Designing an antibody Fv against a Paenibacillus helix-turn-helix protein

How can one binder suit a surface where acidic, basic and oily side chains lie close together, spread over helices, strands and loops? Charged groups need partners to repay the water they lose, while nonpolar groups need a close fit without crowding. The surface here belongs to a helix-turn-helix domain-containing protein from Paenibacillus, and the binder is an antibody Fv. Nothing here is measured: all structures and effects on binding come from computation.

Target sequence: MQTDIGQPELQSLLLLMYRNFPDVVNIDQLCVMLGNISTKTAYKLLQAERIQHFKIGRIYKIPKIYIIEYLATVINGTSPSSFHTLPH

Starting design: VH: EVKLVESGGGLVQPGGSRKLSCAASGFTFDDYNMAWVRQAPGKGPEWVAFIGYDGSAKYYADTVTGRFTISRENAKNTLYLEMSSLRSEDTAMYYCARKLGFSGLRGPLDYWGQGTSVTVSS VL: DVVMTQTPLSLPVSLGDQASISCRSSQSLLFFFGTNYLHWYLQKPGQSPKLLIYKASNRFSGVPDRFSGSGSGTDFTLKISRVEAEDLGVYFCSQTLYSPWTFGGGTKLEIK

Computed backbone of the complex, before any changes:
Amino acid sequence: MQTDIGQPELQSLLLLMYRNFPDVVNIDQLCVMLGNISTKTAYKLLQAERIQHFKIGRIYKIPKIYIIEYLATVINGTSPSSFHTLPH
Amino acid sequence: EVKLVESGGGLVQPGGSRKLSCAASGFTFDDYNMAWVRQAPGKGPEWVAFIGYDGSAKYYADTVTGRFTISRENAKNTLYLEMSSLRSEDTAMYYCARKLGFSGLRGPLDYWGQGTSVTVSS
Amino acid sequence: DVVMTQTPLSLPVSLGDQASISCRSSQSLLFFFGTNYLHWYLQKPGQSPKLLIYKASNRFSGVPDRFSGSGSGTDFTLKISRVEAEDLGVYFCSQTLYSPWTFGGGTKLEIK
């Protein structure tokens, strides 16, 4: 179910909140951005395809825009996923 | 040249089982998320299952959950779909497809195989 | 599930005509950073679907520039500026924003 807050307003708020992070982050920065979660939890999110990313060699590179998209789905409850068919 | 070749279809009785294979070539297989999509005669495509590039993420349509299992062998560049408890409504052409982009759930299927036919009939 | 409704179901054309195919989704497909997760495929007779347009307006590699996609939110259009014989077949729209991913029922482009 989508919320009343529009995508542009939430997008702007999250961009402002994270303005001091680079446009592409590493795993440690992702952990900080998601509230100081563990690297194990961060890797699980990436491996479940919950956060879009790419790799250079074996190193995860996570564009900030995809982190913001993930957060928007969590905050809005506009999950593009049904818990019956999408990753845990 | 990206190439996906499905095999393992055929005629099967209701309640039966089948294992489909998809041989991939022309790209780095373990960089790509993959899907199975089926198409009943005269109908639009229906997504069946998704698997992440390292095999960790696996997702299924409600219509097949508990009966179908997606898997991959990256060392062999091969995607699989194990189907059990087959029903007449599972009759379709089954396509192996690659998701555009390195990661993520969202995005189109940029290359499809030719398909393998599964017919569930008594 | 997000329902994808295509119109028309059948579109008879003469070669060289312009063609326009509509796709409407039951929910907005517009997501962050202006991205619409709406895609177009062509399935020629006896073949598997082939990707034409992704994210509403981006032509996939090798797709002729006579194909263009437009629209946003819930209303999308595929246009073919000059229909050629190889363009005949069934066109499907598809969304990948919400699970399950869903496809339209198809629009058959055929000779008048």

The prefixes H: and L: mark the binder's heavy and light chains, and residues without a prefix are the target's. Numbering runs sequentially along each chain and follows no antibody scheme. Each round mutates the incumbent, the best design so far, and is judged against it.

1. Problem: How would binding to the target shift if the binder took on H:Ala57→Leu in CDR-H2? Solution: It would likely weaken sharply. H:Ala57 rests its methyl group on Ala48, at the end of a target helix, and with leucine the model finds no reliable way to dock the binder. The branched side chain may be too large for such a close approach. The starting design remains the incumbent.

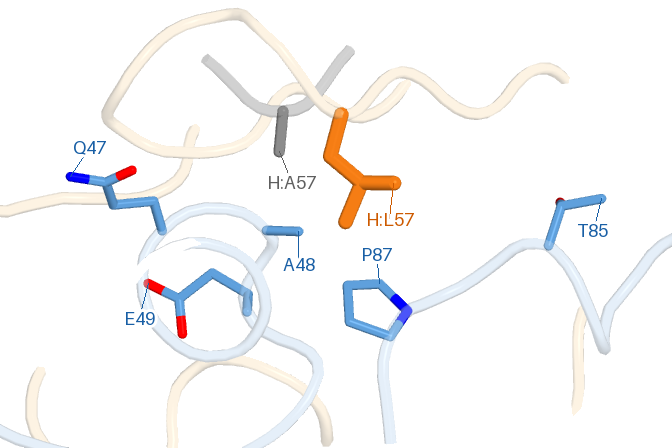
H:Ala57→Leu near Gln47, Ala48 and Glu49, with the old side chain gray, the new one orange and target residues blue. Here and below, any dashes link polar atoms that lie close in one sampled model; the discussion ignores those that don't recur across predictions.

2. Problem: In the computational model, does H:Phe50→Gly in CDR-H2 tighten or loosen the complex? Solution: It loosens the modelled complex greatly. The ring of H:Phe50 lies against Glu49 in a target loop, and without it no trustworthy arrangement emerges. Glycine probably leaves a cavity and makes the backbone more flexible. Phenylalanine stays.

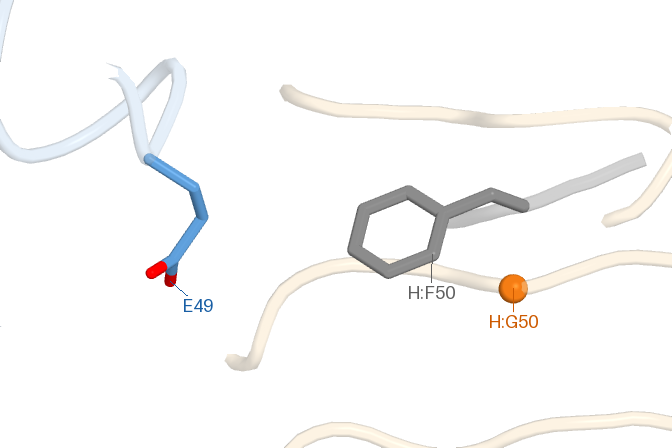
H:Phe50→Gly beside Glu49.

3. Problem: What do H:Gly104→Leu in CDR-H3 and L:Tyr98→Ser in CDR-L3 together do to binding? Solution: They are predicted to impair it severely. In the incumbent, the backbone of H:Gly104 hydrogen-bonds to Glu49 and L:Tyr98 leans on Pro80. The double mutant's placement is too uncertain to read. Leucine could crowd the backbone bond and serine could uncover the proline, but the pair does not separate these possibilities. Neither is kept.

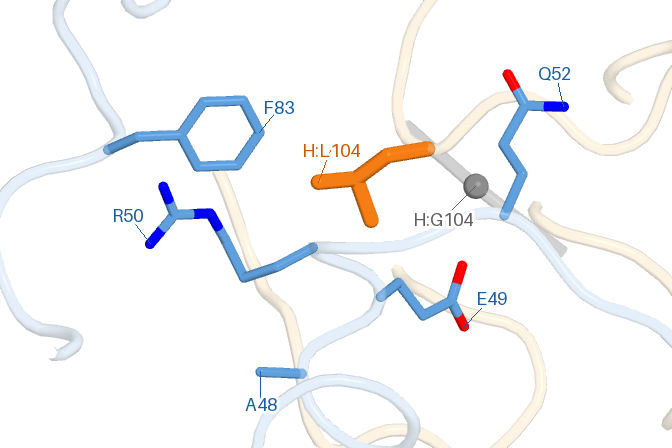
H:Gly104→Leu with Ala48, Glu49, Arg50, Gln52 and Phe83.

4. Problem: How would binding shift with H:Tyr59→Arg in CDR-H2? Solution: It would likely weaken. Arginine preserves the tyrosine's hydrogen bond to the Ala48 backbone but gives up its packing against Thr85 and Leu86. Contacts gained elsewhere, including a salt bridge from H:Arg106 to Glu69, do not compensate. This suggests that the aromatic surface matters beyond the hydrogen bond. Tyrosine stays.

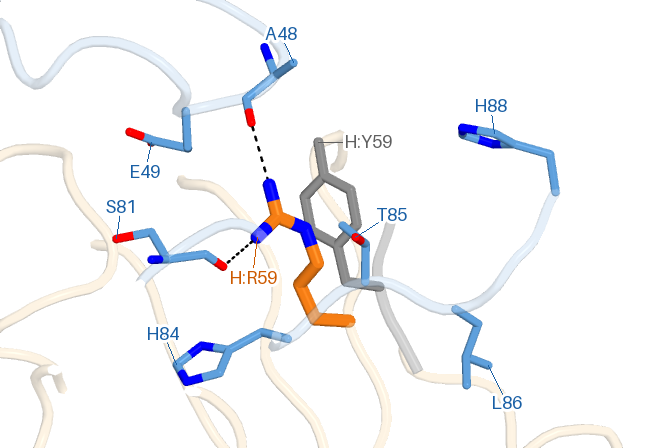
H:Tyr59→Arg near Ala48, Thr85 and Leu86.

5. Problem: Does H:Gly52→Met in CDR-H2 tighten or loosen the modelled complex? Solution: It loosens it greatly in the model. H:Gly52 only grazes Glu49, yet methionine leaves the binder without a credible docked position. A residue with little contact can still matter, perhaps here by leaving space or allowing the loop its shape. Glycine stays.

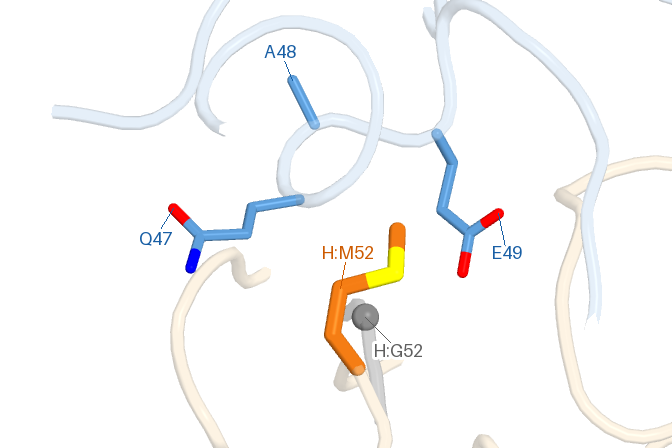
H:Gly52→Met near Gln47, Ala48 and Glu49.

6. Problem: What do H:Ser56→Tyr in CDR-H2 and L:Ser99→Glu in CDR-L3 do to binding? Solution: They are predicted to enhance it. H:Ser56 hardly reaches Gln47, whereas tyrosine spreads its ring over Gln47 and Ala48. L:Ser99 hydrogen-bonds to Thr85 and touches Leu86, and glutamate trades these contacts for a salt bridge with Arg50. The binder also repositions: H:Tyr59 engages Arg50, while H:Phe102 leaves His53 and Lys55, and L:Tyr98 leaves Pro80. Added packing and charge pairing are both plausible causes. Both mutations enter the incumbent.

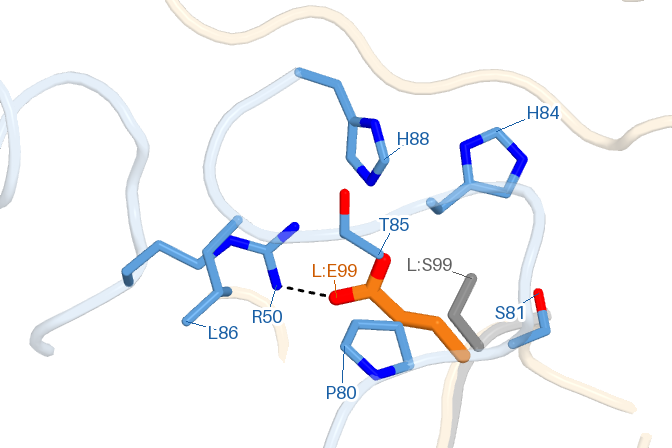
L:Ser99→Glu with Arg50, Thr85 and Leu86 among the surrounding target residues.

7. Problem: How would binding shift if the binder took on H:Asn33→Arg in CDR-H1? Solution: It would probably strengthen. Asparagine touches Glu49 and offers it a neutral hydrogen bond. Arginine keeps the packing, forms a salt bridge with Glu49 and reaches the His53 backbone as well. Its length and positive charge seem well suited to an acid surrounded by binder residues. As the binder settles differently, H:Asp31 bonds to the Gly57 backbone, H:Tyr53 meets Tyr60 and H:Phe102 meets Ile56, although H:Tyr59 lets go of Arg50. The arginine is carried forward.

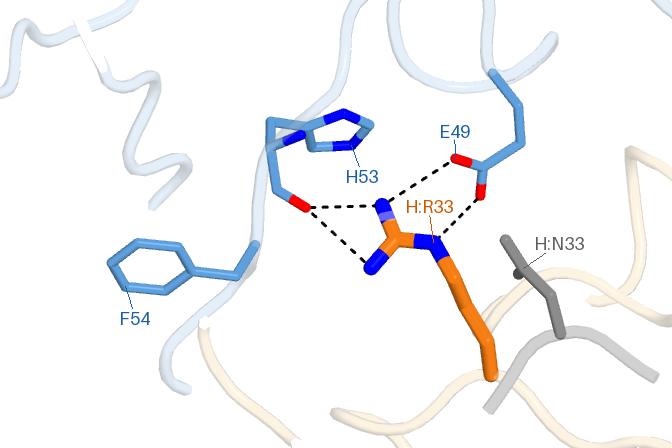
H:Asn33→Arg with Glu49, His53 and Phe54.

8. Problem: In the model, does L:Phe33→Leu in CDR-L1 tighten or loosen the complex? Solution: It loosens the modelled complex. Phenylalanine covers Gln11, Leu15, Ile65 and Ile68, a largely nonpolar helical patch. Leucine retains the backbone hydrogen bond to Gln11, but its side chain meets only Ile65. L:Phe32 picks up Ile68, while bonds from H:Tyr53 to His53 and from L:Tyr37 to Gln52 disappear. An oily side chain apparently also needs enough breadth to span this patch. The incumbent stands.

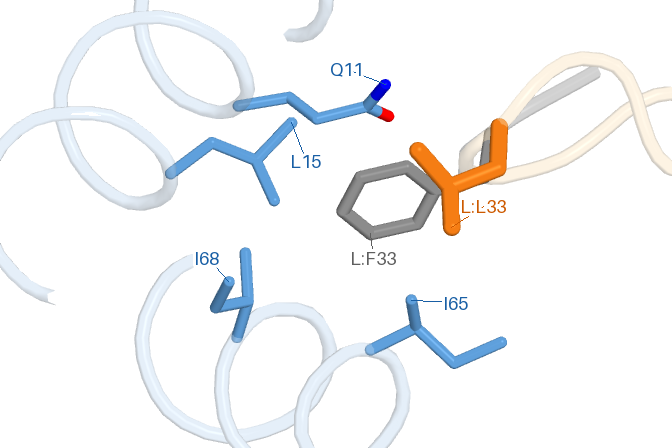
L:Phe33→Leu with Gln11, Leu15, Ile65 and Ile68.

9. Problem: What does L:Phe32→His in CDR-L1 do to binding? Solution: It is expected to impair binding. Both rings touch Gln7, Gln11 and Glu69. Histidine adds a hydrogen bond to Gln11 but no longer reaches Ala72. The new bond may not repay the loss of nonpolar contact and the cost of stripping water from a polar ring. Phenylalanine is retained.

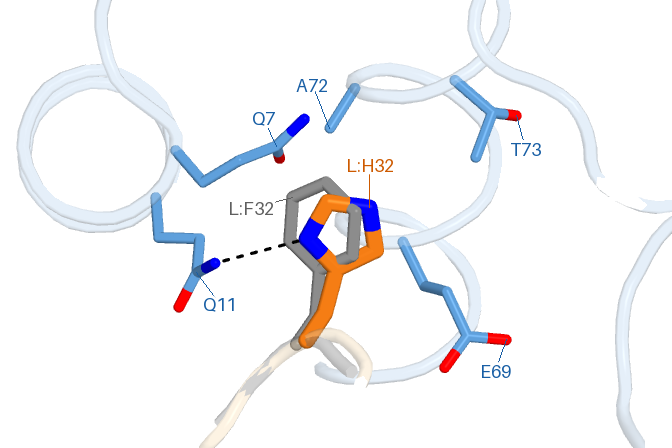
L:Phe32→His near Gln7, Gln11, Glu69 and Ala72.

10. Problem: How would binding shift with the reversions H:Arg33→Asn in CDR-H1 and L:Glu99→Ser in CDR-L3? Solution: It would likely weaken. Asparagine still bonds to Glu49, but the salt bridge and the arginine's reach to His53 are gone, as are the H:Asp31 bond to Gly57 and the packing of H:Tyr53 on His53 and Tyr60. In this incumbent L:Glu99 no longer pairs with Arg50 and instead bonds to Ser81 and the Ser82 backbone beside Phe83. Serine holds on to Ser82 and Phe83 but drops Ser81. Round 7 makes the lost arginine a likely contributor, while the glutamate's share is unresolved. Both reversions are discarded.

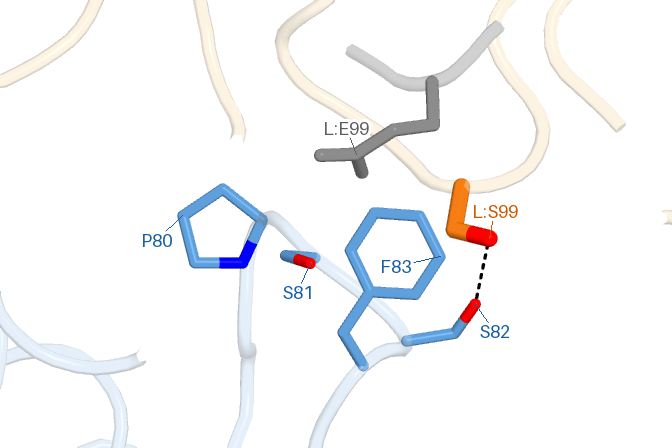
L:Glu99→Ser with Pro80, Ser81, Ser82 and Phe83.

11. Problem: Do H:Tyr53→Glu in CDR-H2 and L:Tyr98→Gly in CDR-L3 tighten or loosen the modelled complex? Solution: They loosen it greatly in the model. H:Tyr53 hydrogen-bonds to His53 and nestles against His53, Lys55 and Tyr60. Glutamate replaces all this with a salt bridge to Lys55, and glycine abandons the contact that L:Tyr98 has regained with Pro80. The binder moves, breaking the bonds from H:Asp31 to Gly57 and from H:Arg33 to His53. The new charge pair seems a poor exchange for two aromatic surfaces, though the blame cannot be divided. Both tyrosines stay.

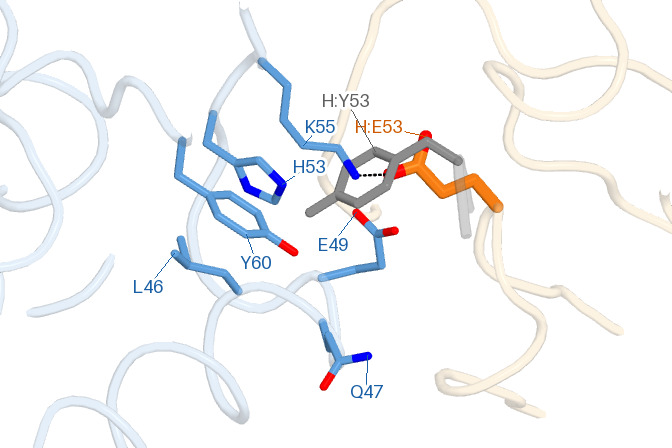
H:Tyr53→Glu near His53, Lys55 and Tyr60.

12. Problem: What do H:Tyr53→Met in CDR-H2 and H:Leu105→Glu in CDR-H3 do to binding? Solution: They are predicted to impair it. Methionine finds no lasting contact in place of the tyrosine's. H:Leu105 lies against Glu49 and Phe83, whereas glutamate turns to touch and hydrogen-bond with Gln52. Again the binder moves, and the same H:Asp31 and H:Arg33 bonds break. That recurrence suggests that H:Tyr53 helps hold the heavy chain in place, although a new acid near Glu49 could also be unfavorable. Neither mutation is adopted.

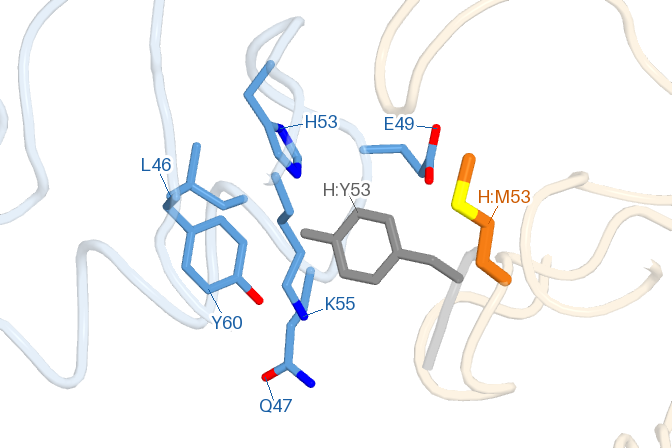
H:Tyr53→Met near Glu49, His53, Lys55 and Tyr60.

13. Problem: How would binding shift with H:Phe102→Val in CDR-H3 and L:Thr35→Ile in CDR-L1? Solution: It would probably strengthen. H:Phe102 touches the strand residues Phe54 and Ile56, and valine keeps only Phe54. L:Thr35 has no stable contact, and isoleucine just brushes Ile65 and Tyr66. These local changes do little to explain the result. Elsewhere, H:Asp30 gains a salt bridge with Arg58 and H:Asp31 meets Lys55, while H:Ala57 and H:Tyr59 release Ala48. The smaller valine may let CDR-H1 approach more closely, but neither mutation is tested alone. Both join the incumbent.

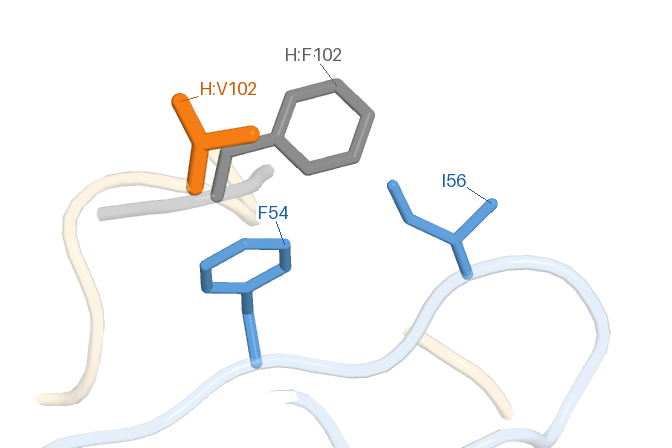
H:Phe102→Val with Phe54 and Ile56.

14. Problem: In the model, do H:Gly101→Asn and H:Leu105→Arg, both in CDR-H3, tighten or loosen the complex? Solution: Neither; predicted binding is about the same. H:Gly101 skims His53 and Phe54, while asparagine bonds to the Lys55 backbone. H:Leu105 now touches only Glu49, while arginine adds Gln52, Phe83 and a bond to the Glu49 backbone. The extra contacts bring no clear gain, perhaps because ordering and desolvating polar side chains costs as much as it earns. The incumbent is unchanged.

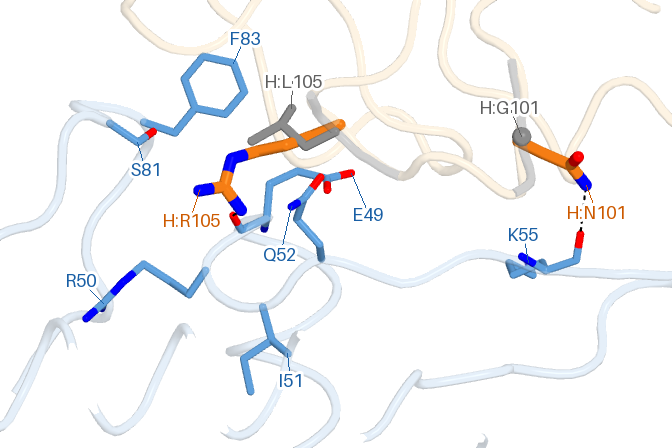
H:Leu105→Arg and H:Gly101→Asn with Glu49, Gln52, Lys55 and Phe83.

15. Problem: What do H:Gly52→Pro and H:Tyr56→Arg, both in CDR-H2, do to binding? Solution: They are expected to impair it. Proline presses against Glu49, which glycine scarcely meets. Arginine exchanges the tyrosine's packing on Gln47 and Ala48 for a hydrogen bond to Gln47. H:Trp47 gains contact with Phe83, but H:Asp54 loses its bond to Gln47 and H:Tyr53 slips off Tyr60. Proline may distort the loop, or the missing ring may be the greater cost. Neither is kept.

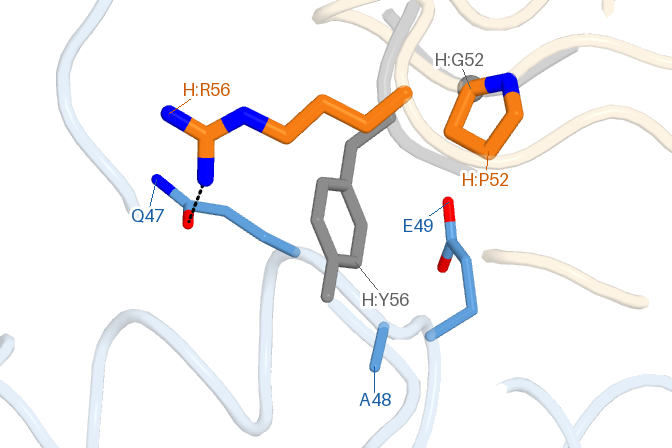
H:Tyr56→Arg and H:Gly52→Pro with Gln47, Ala48 and Glu49.

The best design overall is the incumbent from round 13, carrying H:Asn33→Arg, H:Ser56→Tyr, H:Phe102→Val, L:Thr35→Ile and L:Ser99→Glu. It is predicted to bind far better than the starting design, and its interface is modelled with confidence.

Final design: VH: EVKLVESGGGLVQPGGSRKLSCAASGFTFDDYRMAWVRQAPGKGPEWVAFIGYDGYAKYYADTVTGRFTISRENAKNTLYLEMSSLRSEDTAMYYCARKLGVSGLRGPLDYWGQGTSVTVSS VL: DVVMTQTPLSLPVSLGDQASISCRSSQSLLFFFGINYLHWYLQKPGQSPKLLIYKASNRFSGVPDRFSGSGSGTDFTLKISRVEAEDLGVYFCSQTLYEPWTFGGGTKLEIK

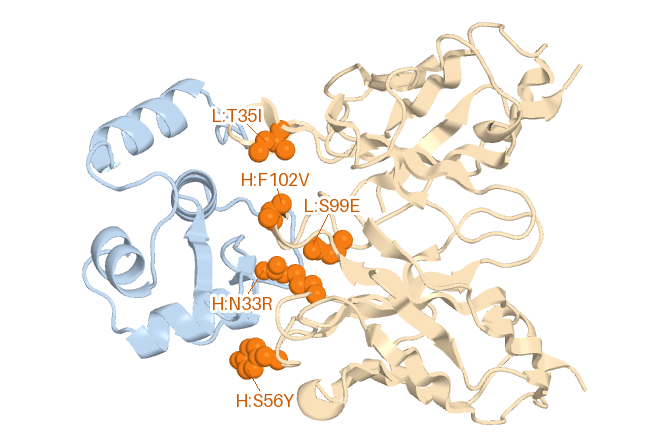
The whole final complex, with the target pale blue, the binder pale orange and side chains that differ from the start as orange spheres.

What does this target want from a binder? Around Glu49, the predictions favor a long positive side chain, H:Arg33, supported by the ring of H:Phe50. On the helical patch they favor broad nonpolar rings: L:Phe33 over Leu15, Ile65 and Ile68, and L:Phe32 reaching Ala72. The preferred design also places H:Tyr53 against His53, Lys55 and Tyr60, H:Tyr56 over Gln47 and Ala48, H:Tyr59 at Ser82 and Phe83, and L:Tyr98 on Pro80. Of these four, only H:Tyr59 is changed alone.

Further support in the model comes from H:Asp30 paired with Arg58, H:Arg106 paired with Glu69, and L:Glu99 bonded to the loop at Ser81 and Ser82. A compact valine at H:102 suffices against Phe54, at least alongside L:Ile35.

The predictions argue against bulk at H:52 and H:57 and, less certainly, at H:104. They also discourage trading a well-packed aromatic ring for a smaller side chain or a lone polar contact, even when that contact is a new hydrogen bond or salt bridge.